Side-chain replacements in a nanobody directed at an HPF/RaiA family protein

The starting design is a 113-residue nanobody (VHH) modelled against a mainly helical face of its target, an HPF/RaiA family ribosome-associated protein from Planctomycetaceae. All structures and binding outcomes described here are computed, and none comes from an experiment.

Target sequence: MNIQIIDRHLGIRQHQRNHIDRCLQFAFDRFSTHVNDIDISLADVNGPKGGEDVQCRIRISLHGTGELIVEGKGSTVEAVVAETADRAALAVSRRIDRLRNVQGTSMSGQ

Starting nanobody: DVQLVESGGGLVQPGGSLRLSCAASESISSGYAMAWYRQGPGEQRELVAVIAGLGFPFYADSVKGRFTISRDNAKNMVYLLMSNLRPEDTAVYYCNRGTSEPWGQGTQVTVSS

Predicted complex (target, then binder):
């Protein structure tokens, strides 16, 4: 499972990059056999004026099947990453459950 | 309109402890990140801690190892347990959703001998 952090002129510091990496590891570790790559992109979308001025985009590449893209906005890097990663992990969980149901093998329990 | 009410502040001696609480006036989904911020005299508001809906925490370096953020989703509560308090922790503390702008009035924490 490979994580790439893309800073789009937001000015992410090293401690923030370390936190983002740990946050994504925590959210996706249980899916590590299904997830190939995670790209997270962070950008300033409103400038200094306000509010929800951090855009977060997470792209998850799944082994043997497509990708998922989840986006979020927030006021701070740490808060927006936390929320966006949670939603992305839920989306991955739902995708994996659907694949298991289609294949039928996970319901047999051997 | 969701309102967030901070409480639990007070005057404490250095090395002391306090637990701050954040109560929502309406139901808050467990899917949102919740955060504590603080603002000292003449300073900009700074992020103190974040807790994700799944429970993963973030702490600013200045409070790491001393503060603990937690949430009780059944009660729509977020807590900040502050231990080994220092004069530099003196500030008004604010609770906020990860994507919300309305700030409450905050709760004053004063660390002084």

Residues are numbered sequentially along each chain, not by an antibody scheme. The nanobody's CDR2 spans two target helices. Its Phe56 lies against target His19, Arg22, Cys23 and Phe26 on one helix, and its Phe58 bridges from His19 to Glu78 on the other. Along that second helix, nanobody Val50 meets target Ala79, nanobody Ala33 and Ala52 meet target Ala82, and the backbone at nanobody Gly53 and Leu54 hydrogen-bonds to target Asp86. From the framework, Tyr37 hydrogen-bonds to target Thr76 and Leu47 touches target Glu78.

Each step alters the nanobody and is compared with the parent sequence, the best design up to that point. Replacements are carried forward only where stated.

Step 1. G53S/L54F/G98A is predicted to strengthen binding greatly. Nanobody Ser53 keeps the backbone hydrogen bond to target Asp86 and adds one through its hydroxyl. Leu54 touched only Asp86, whereas Phe54 gives up the backbone bond there but spreads across target Cys23, Phe26, Ala27, Ala85 and Asp86, a mostly nonpolar patch suited to an aromatic ring. In CDR3, Ala98 rests on target Ala79, which glycine only grazed. Nanobody Pro57 also gains a backbone hydrogen bond to target His19, and Phe58 reaches target Cys23 and Ala82. The gain cannot be divided among the three replacements, and all enter the parent sequence.

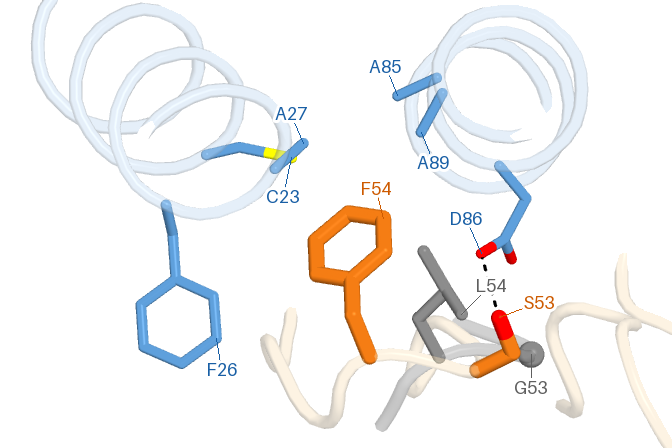
L54F and G53S beside target Cys23, Phe26, Ala27 and Asp86, with old side chains in gray, new ones in orange and target residues in blue. Only one of the repeated predictions is pictured each time, with dashes for its possible hydrogen bonds; the description keeps to bonds found in a majority of the models.

Step 2. F58Y weakens predicted binding. Nanobody Phe58 sits among target His19, Cys23, Glu78, Val81 and Ala82, but tyrosine retains only His19 and Glu78. The neighbouring Pro57 loses its backbone bond to the target as well. The added hydroxyl probably fits poorly at the nonpolar floor of this site and shifts the ring outward.

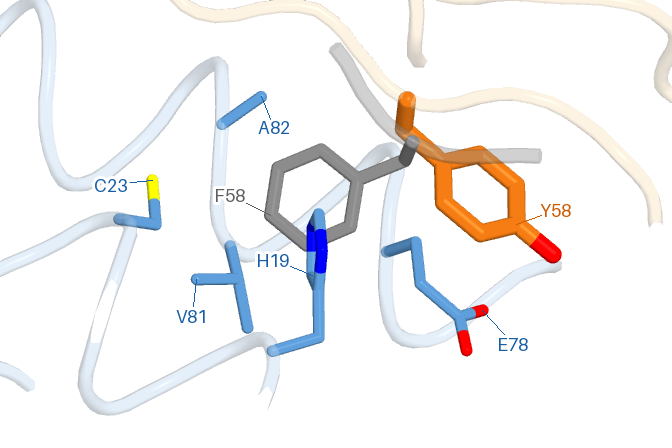
F58Y with target His19, Cys23, Glu78, Val81 and Ala82.

Step 3. With F56I/P57S/F58D, binding is predicted to weaken sharply. Nanobody Ile56 keeps most of the phenylalanine's partners but loses target His19, and the backbone bond from position 57 moves from His19 to target Arg22. Asp58 hydrogen-bonds to His19, yet abandons the nonpolar contacts and brings a negative charge close to target Glu78. Repulsion and lost aromatic surface are both plausible causes.

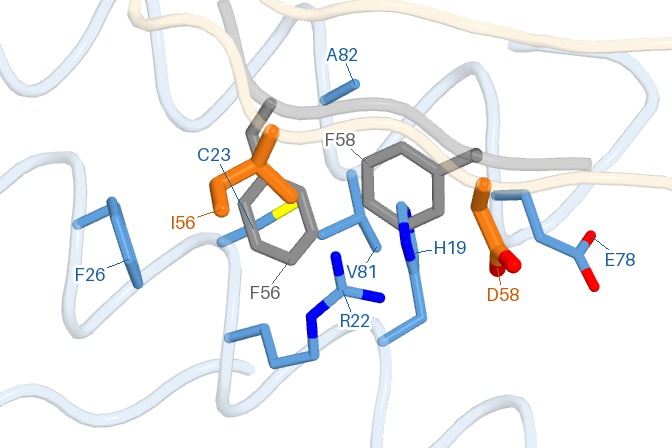
F58D and F56I with target His19, Arg22, Phe26 and Glu78.

Step 4. A52N/F56D/F58Y is predicted to weaken binding severely. The variant cannot be placed reliably on the target, so its contacts are unknown. Aspartate at nanobody position 56 might seem a partner for target Arg22, but it removes a ring that also covers Cys23 and Phe26. Its effect cannot be separated from those of Asn52 and the already unfavorable Tyr58.

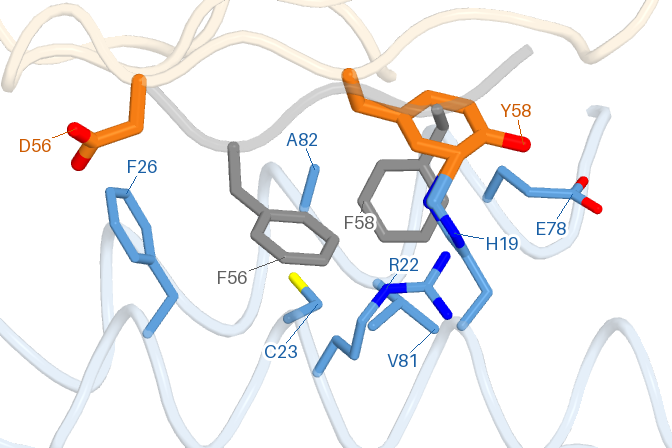
F58Y and F56D with target His19, Arg22, Cys23, Phe26 and Glu78.

Step 5. S53K brings a large weakening of predicted binding. Although lysine is opposite in charge to target Asp86, it forms no salt bridge there and keeps only the backbone bond. The serine hydroxyl's bond is gone, as is the backbone bond from nanobody Ala33 to Asp86. A new salt bridge between nanobody Arg97 and target Glu83 does not compensate. A short, well-placed donor appears to matter more here than complementary charge.

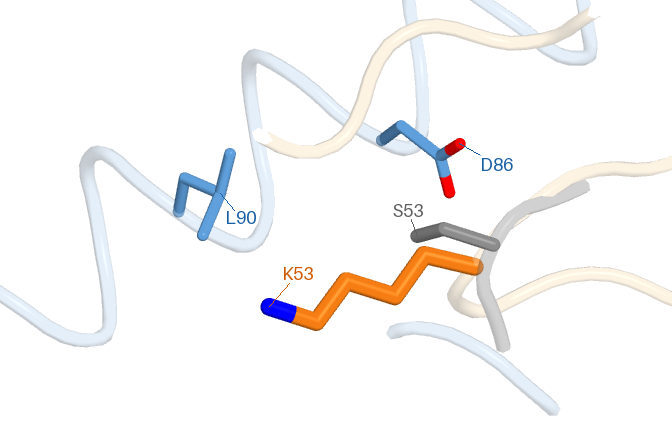
S53K with target Asp86 and Leu90.

Step 6. For A52V/F56M/T99N, the prediction is much weaker binding. No dependable arrangement of the complex emerges. In the parent sequence, Thr99 touches target Ala79 and hydrogen-bonds to target Glu83, while Phe56 covers the opposite helix. Both regions are altered along with position 52, so no single replacement can be blamed.

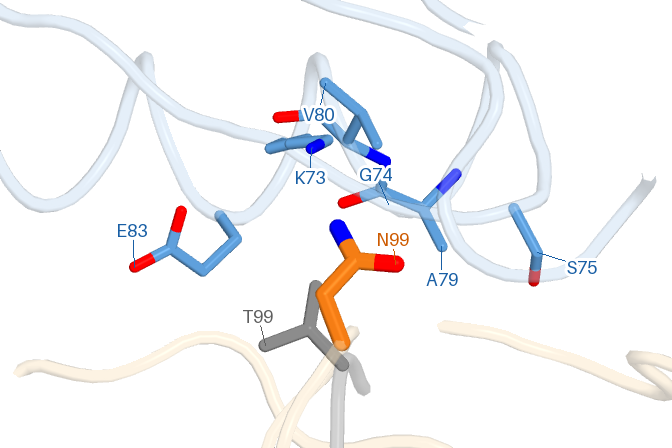
T99N with target Lys73, Ala79, Val80 and Glu83.

Step 7. S53F/F56H/F58K is expected to weaken binding greatly. The model leaves the nanobody's placement uncertain. The replacements remove the hydroxyl that bonds to target Asp86 and exchange the phenylalanines at 56 and 58 for more polar residues. Any attraction between nanobody Lys58 and target Glu78 seems insufficient to offset this.

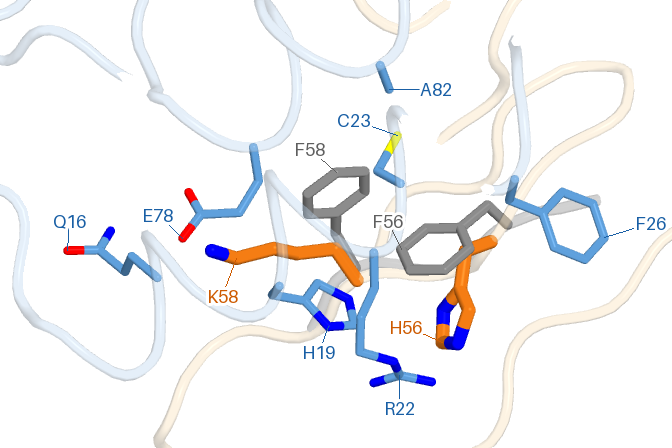
F58K and F56H, overlaid on the parent's pose, with target His19, Arg22, Phe26 and Glu78.

Step 8. After A52M/F54W/P57V, predicted binding is far weaker. Nanobody Met52 reaches target Cys23, Ala82, Ala85 and Asp86, where alanine made only light contact. However, Phe58 loses Cys23 and Ala82, Trp54 shifts toward target Arg30 and Ala89 while keeping Phe26, and Val57 lacks proline's backbone bond to target His19. Methionine may be taking space that the neighbouring rings need, which would illustrate how one residue can gain contacts at the interface's expense.

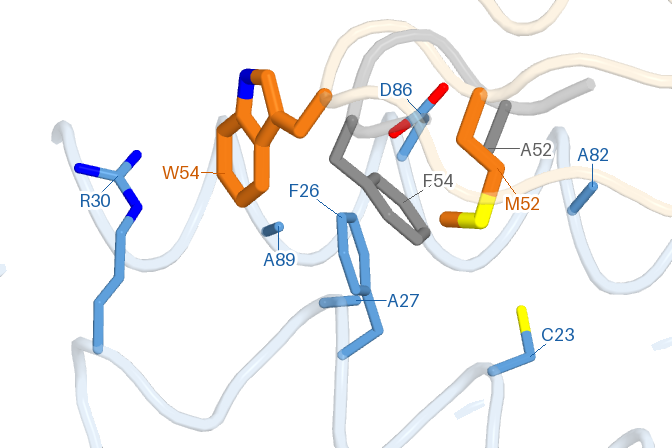
F54W and A52M with target Cys23, Phe26, Arg30, Ala82 and Asp86.

Step 9. A52N alone is predicted to weaken binding markedly. Nanobody Asn52 leans on target Asp86 without forming a hydrogen bond. Phe54 slides away from target Cys23 and Ala85 toward Arg30 and Ala89, and Val50 loses target Glu78. The amide probably reaches too far for this confined spot and disturbs the loop around it.

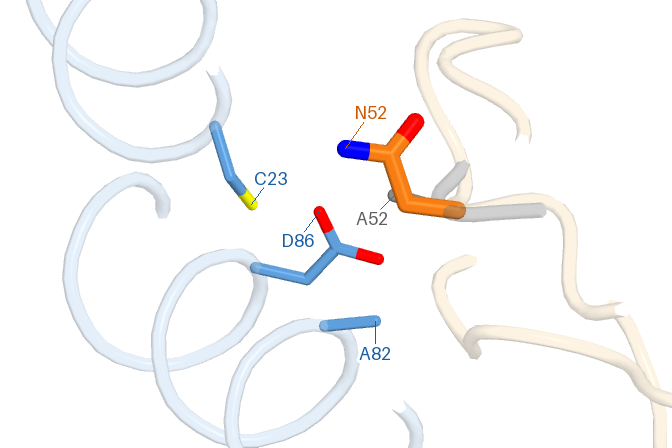
A52N with target Cys23, Ala82 and Asp86.

Step 10. A52S/F54R/F58Y leaves predicted binding essentially unchanged. Nanobody Ser52 only brushes the target. Arg54 keeps target Phe26 but loses the rest of the phenylalanine's patch and approaches the like-charged target Arg30, while Tyr58 again holds only His19 and Glu78. The contacts do not explain the neutral result. Because F58Y alone is unfavorable, one or both of the other replacements may compensate. The parent sequence is retained.

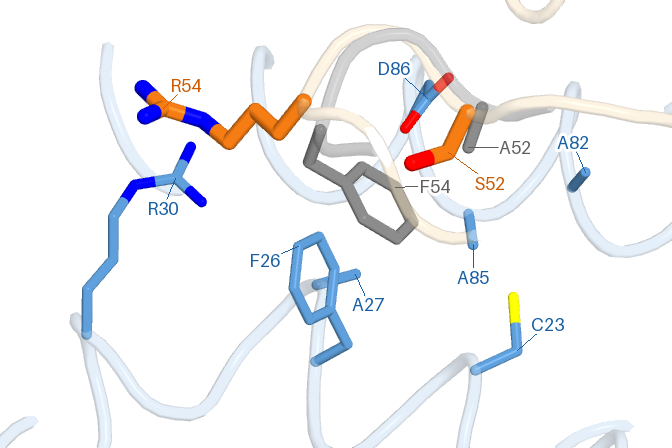
F54R and A52S with target Cys23, Phe26, Arg30 and Asp86.

Step 11. F56S is predicted to weaken binding substantially. Serine keeps contact with target Phe26 but cannot reach His19, Arg22 or Cys23, and nanobody Phe54 loses target Cys23 and Ala85. This isolated replacement suggests that the Phe56 ring both covers the helix and helps to seat its neighbour.

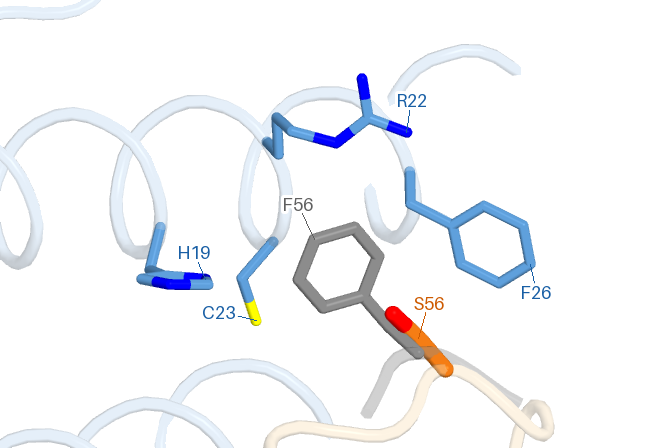
F56S with target His19, Arg22, Cys23 and Phe26.

Step 12. With A52Y, computed binding weakens drastically. No trustworthy bound structure is obtained. The parent's Ala52 lies just off target Ala82 and Asp86, and a tyrosine ring is probably far too large for the gap.

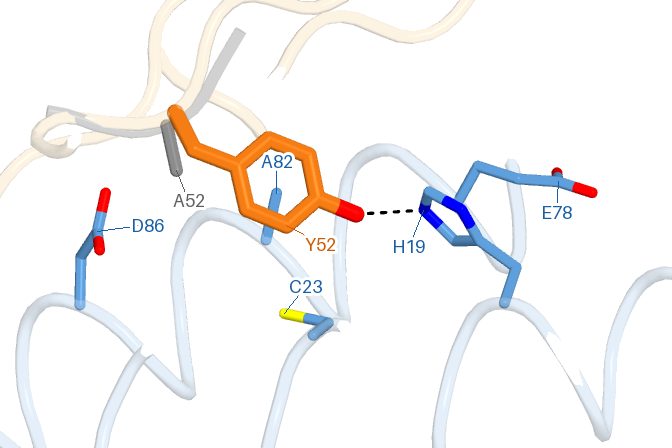
A52Y with target Cys23, Ala82 and Asp86.

Step 13. A52L is predicted to make binding much weaker. Here too the model finds no reliable placement. Leucine is nonpolar, like target Ala82 beside it, so the result points to size, rather than polarity alone, as the limit at nanobody position 52.

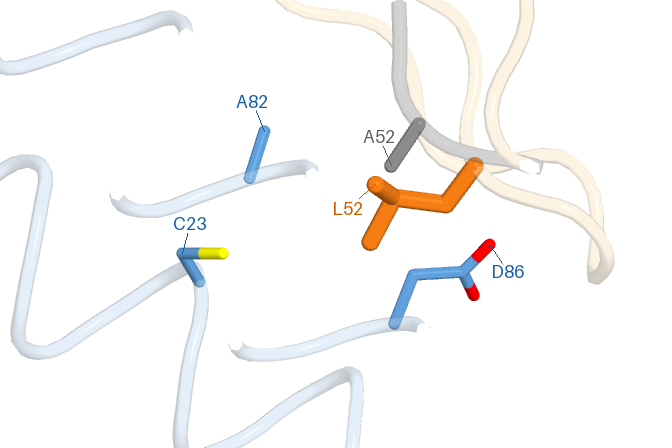
A52L with target Cys23, Ala82 and Asp86.

Step 14. Y32R/V50Y/A98R causes a steep fall in predicted binding strength. The geometry of the complex is unresolved. Arginines might appear suited to the target's acidic helix, but nanobody Val50 and Ala98 both lie directly against target Ala79, where large side chains would probably hold the proteins apart. The role of position 32, previously only skimming target Asp86, is unknown.

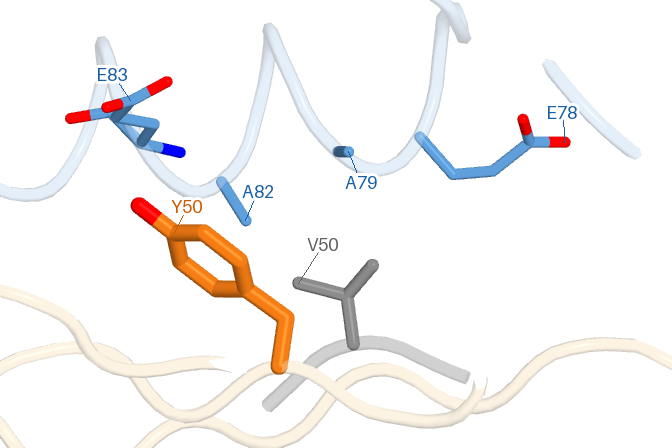
V50Y with target Glu78, Ala79, Ala82 and Glu83.

Step 15. F54L/F56Y/F58Y is predicted to weaken binding considerably. Restoring leucine at nanobody position 54 leaves only faint contact with target Phe26, Arg30 and Asp86. Tyr56 gains a hydrogen bond to target Arg22 but loses His19, and Tyr58 withdraws from target Cys23, Val81 and Ala82 as before. The new bond apparently cannot repay the looser packing across the loop.

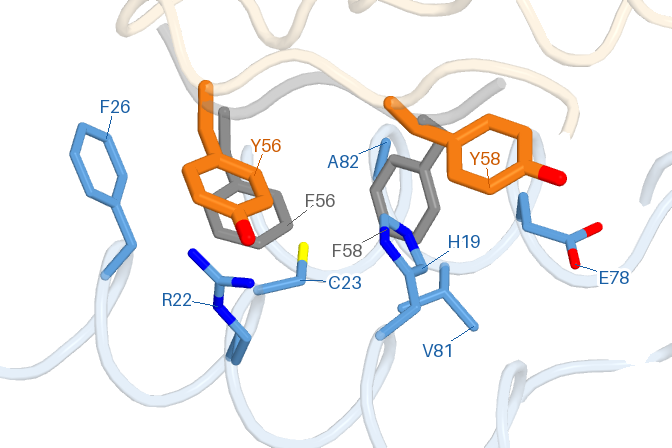
F56Y and F58Y with target His19, Arg22, Cys23, Phe26 and Glu78.

Step 16. Under Y32L/A52Y/F56V, binding is predicted to weaken greatly. The calculation does not settle on a credible complex. Nanobody Tyr52 has this effect by itself in step 12, so little can be learned about Leu32 or Val56.

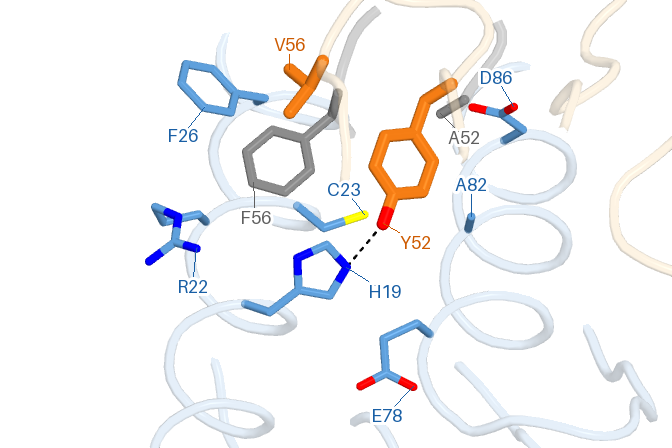
F56V and A52Y with target His19, Phe26, Ala82 and Asp86.

Step 17. G31Y/A33V/S53D yields far weaker predicted binding. The nanobody's position is too uncertain for contacts to be assigned. All three replaced residues lie by target Asp86 in the parent sequence. Asp53 would set a like charge beside it, while Tyr31 and Val33 add bulk close to the helix, and any of these could contribute.

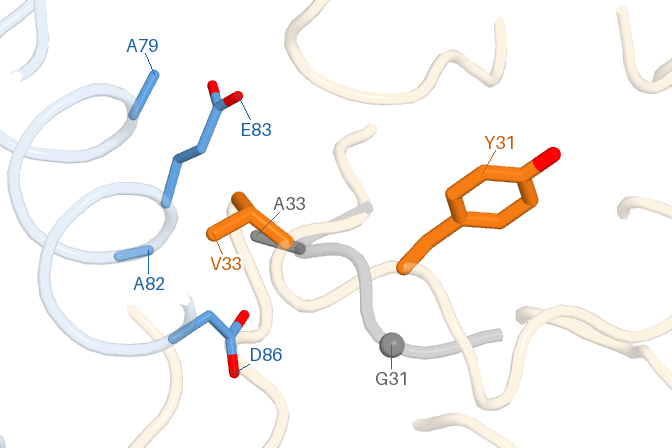
A33V and G31Y, overlaid on the parent's pose, with target Ala82, Glu83 and Asp86.

Step 18. A52T is predicted to strengthen binding. Nanobody Thr52 sits firmly against target Ala82, which alanine only grazed, and Val50 now touches Ala82 as well. Phe54 gives up target Ala85 but keeps its other partners. Threonine branches close to the backbone, so it probably fills the small gap without reaching as far as asparagine or leucine. The replacement joins the parent sequence.

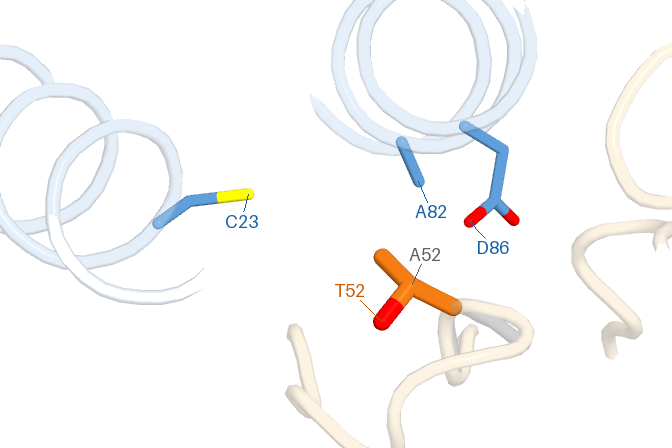
A52T with target Cys23, Ala82 and Asp86.

Step 19. T52R/F56D/F58E is predicted to weaken binding profoundly. No convincing bound arrangement is found. The variant puts a long, charged side chain into the narrow space at nanobody position 52, removes the rings at 56 and 58, and would bring Glu58 near target Glu78. These likely penalties cannot be separated.

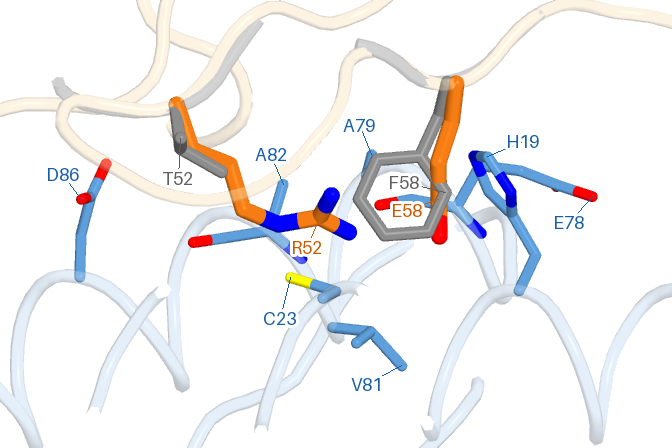
F58E and T52R, overlaid on the parent's pose, with target His19, Glu78, Ala82 and Asp86.

The best design is that of step 18, which carries A52T/G53S/L54F/G98A. Its interface is modelled with confidence, and it is predicted to bind far more strongly than the starting design.

Final nanobody: DVQLVESGGGLVQPGGSLRLSCAASESISSGYAMAWYRQGPGEQRELVAVITSFGFPFYADSVKGRFTISRDNAKNMVYLLMSNLRPEDTAVYYCNRATSEPWGQGTQVTVSS

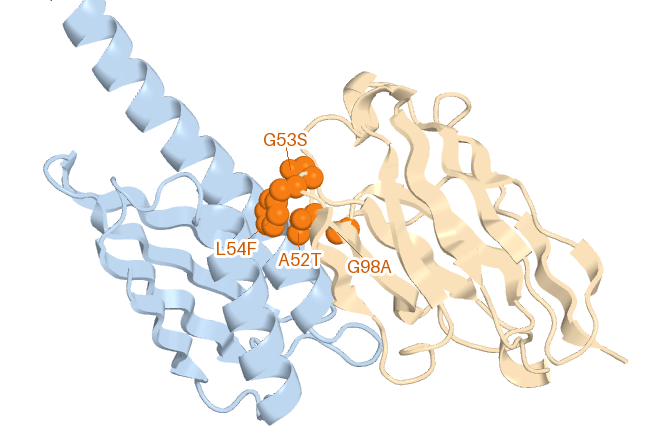
The final complex, with the target in pale blue, the nanobody in pale orange and side chains that differ from the start as orange spheres.

For this target, the predictions favor a CDR2 that lays aromatic rings across the two helices. Nanobody Phe56 covers target His19, Arg22, Cys23 and Phe26, while Phe58 reaches target Cys23, Val81 and Ala82 between His19 and Glu78. Single replacements support both choices, and at 58 even an added hydroxyl is costly. Phe54 extends the cover to target Ala27, although the neutral variant containing Arg54 suggests that this position has alternatives.

Facing the alanine-rich target helix, the predictions favor compact side chains. Threonine is the best residue tested at nanobody position 52, and Ala33, Val50, Ala98 and Thr99 complete the close fit around target Ala79 and Ala82. Polar anchoring comes from the Ser53 hydroxyl and the backbone of Ser53 and Ala33, all bonded to target Asp86, and from the Pro57 backbone, bonded to target His19.

The predictions disfavor side chains that reach further than threonine at 52, lysine at 53 and loss of the ring at 56. On the weaker evidence of combined replacements, they also disfavor bulk opposite target Ala79 and acidic residues beside target Glu78 or Asp86. Although this face carries several charges, close nonpolar fit and short hydrogen bonds appear to serve it better than added charge.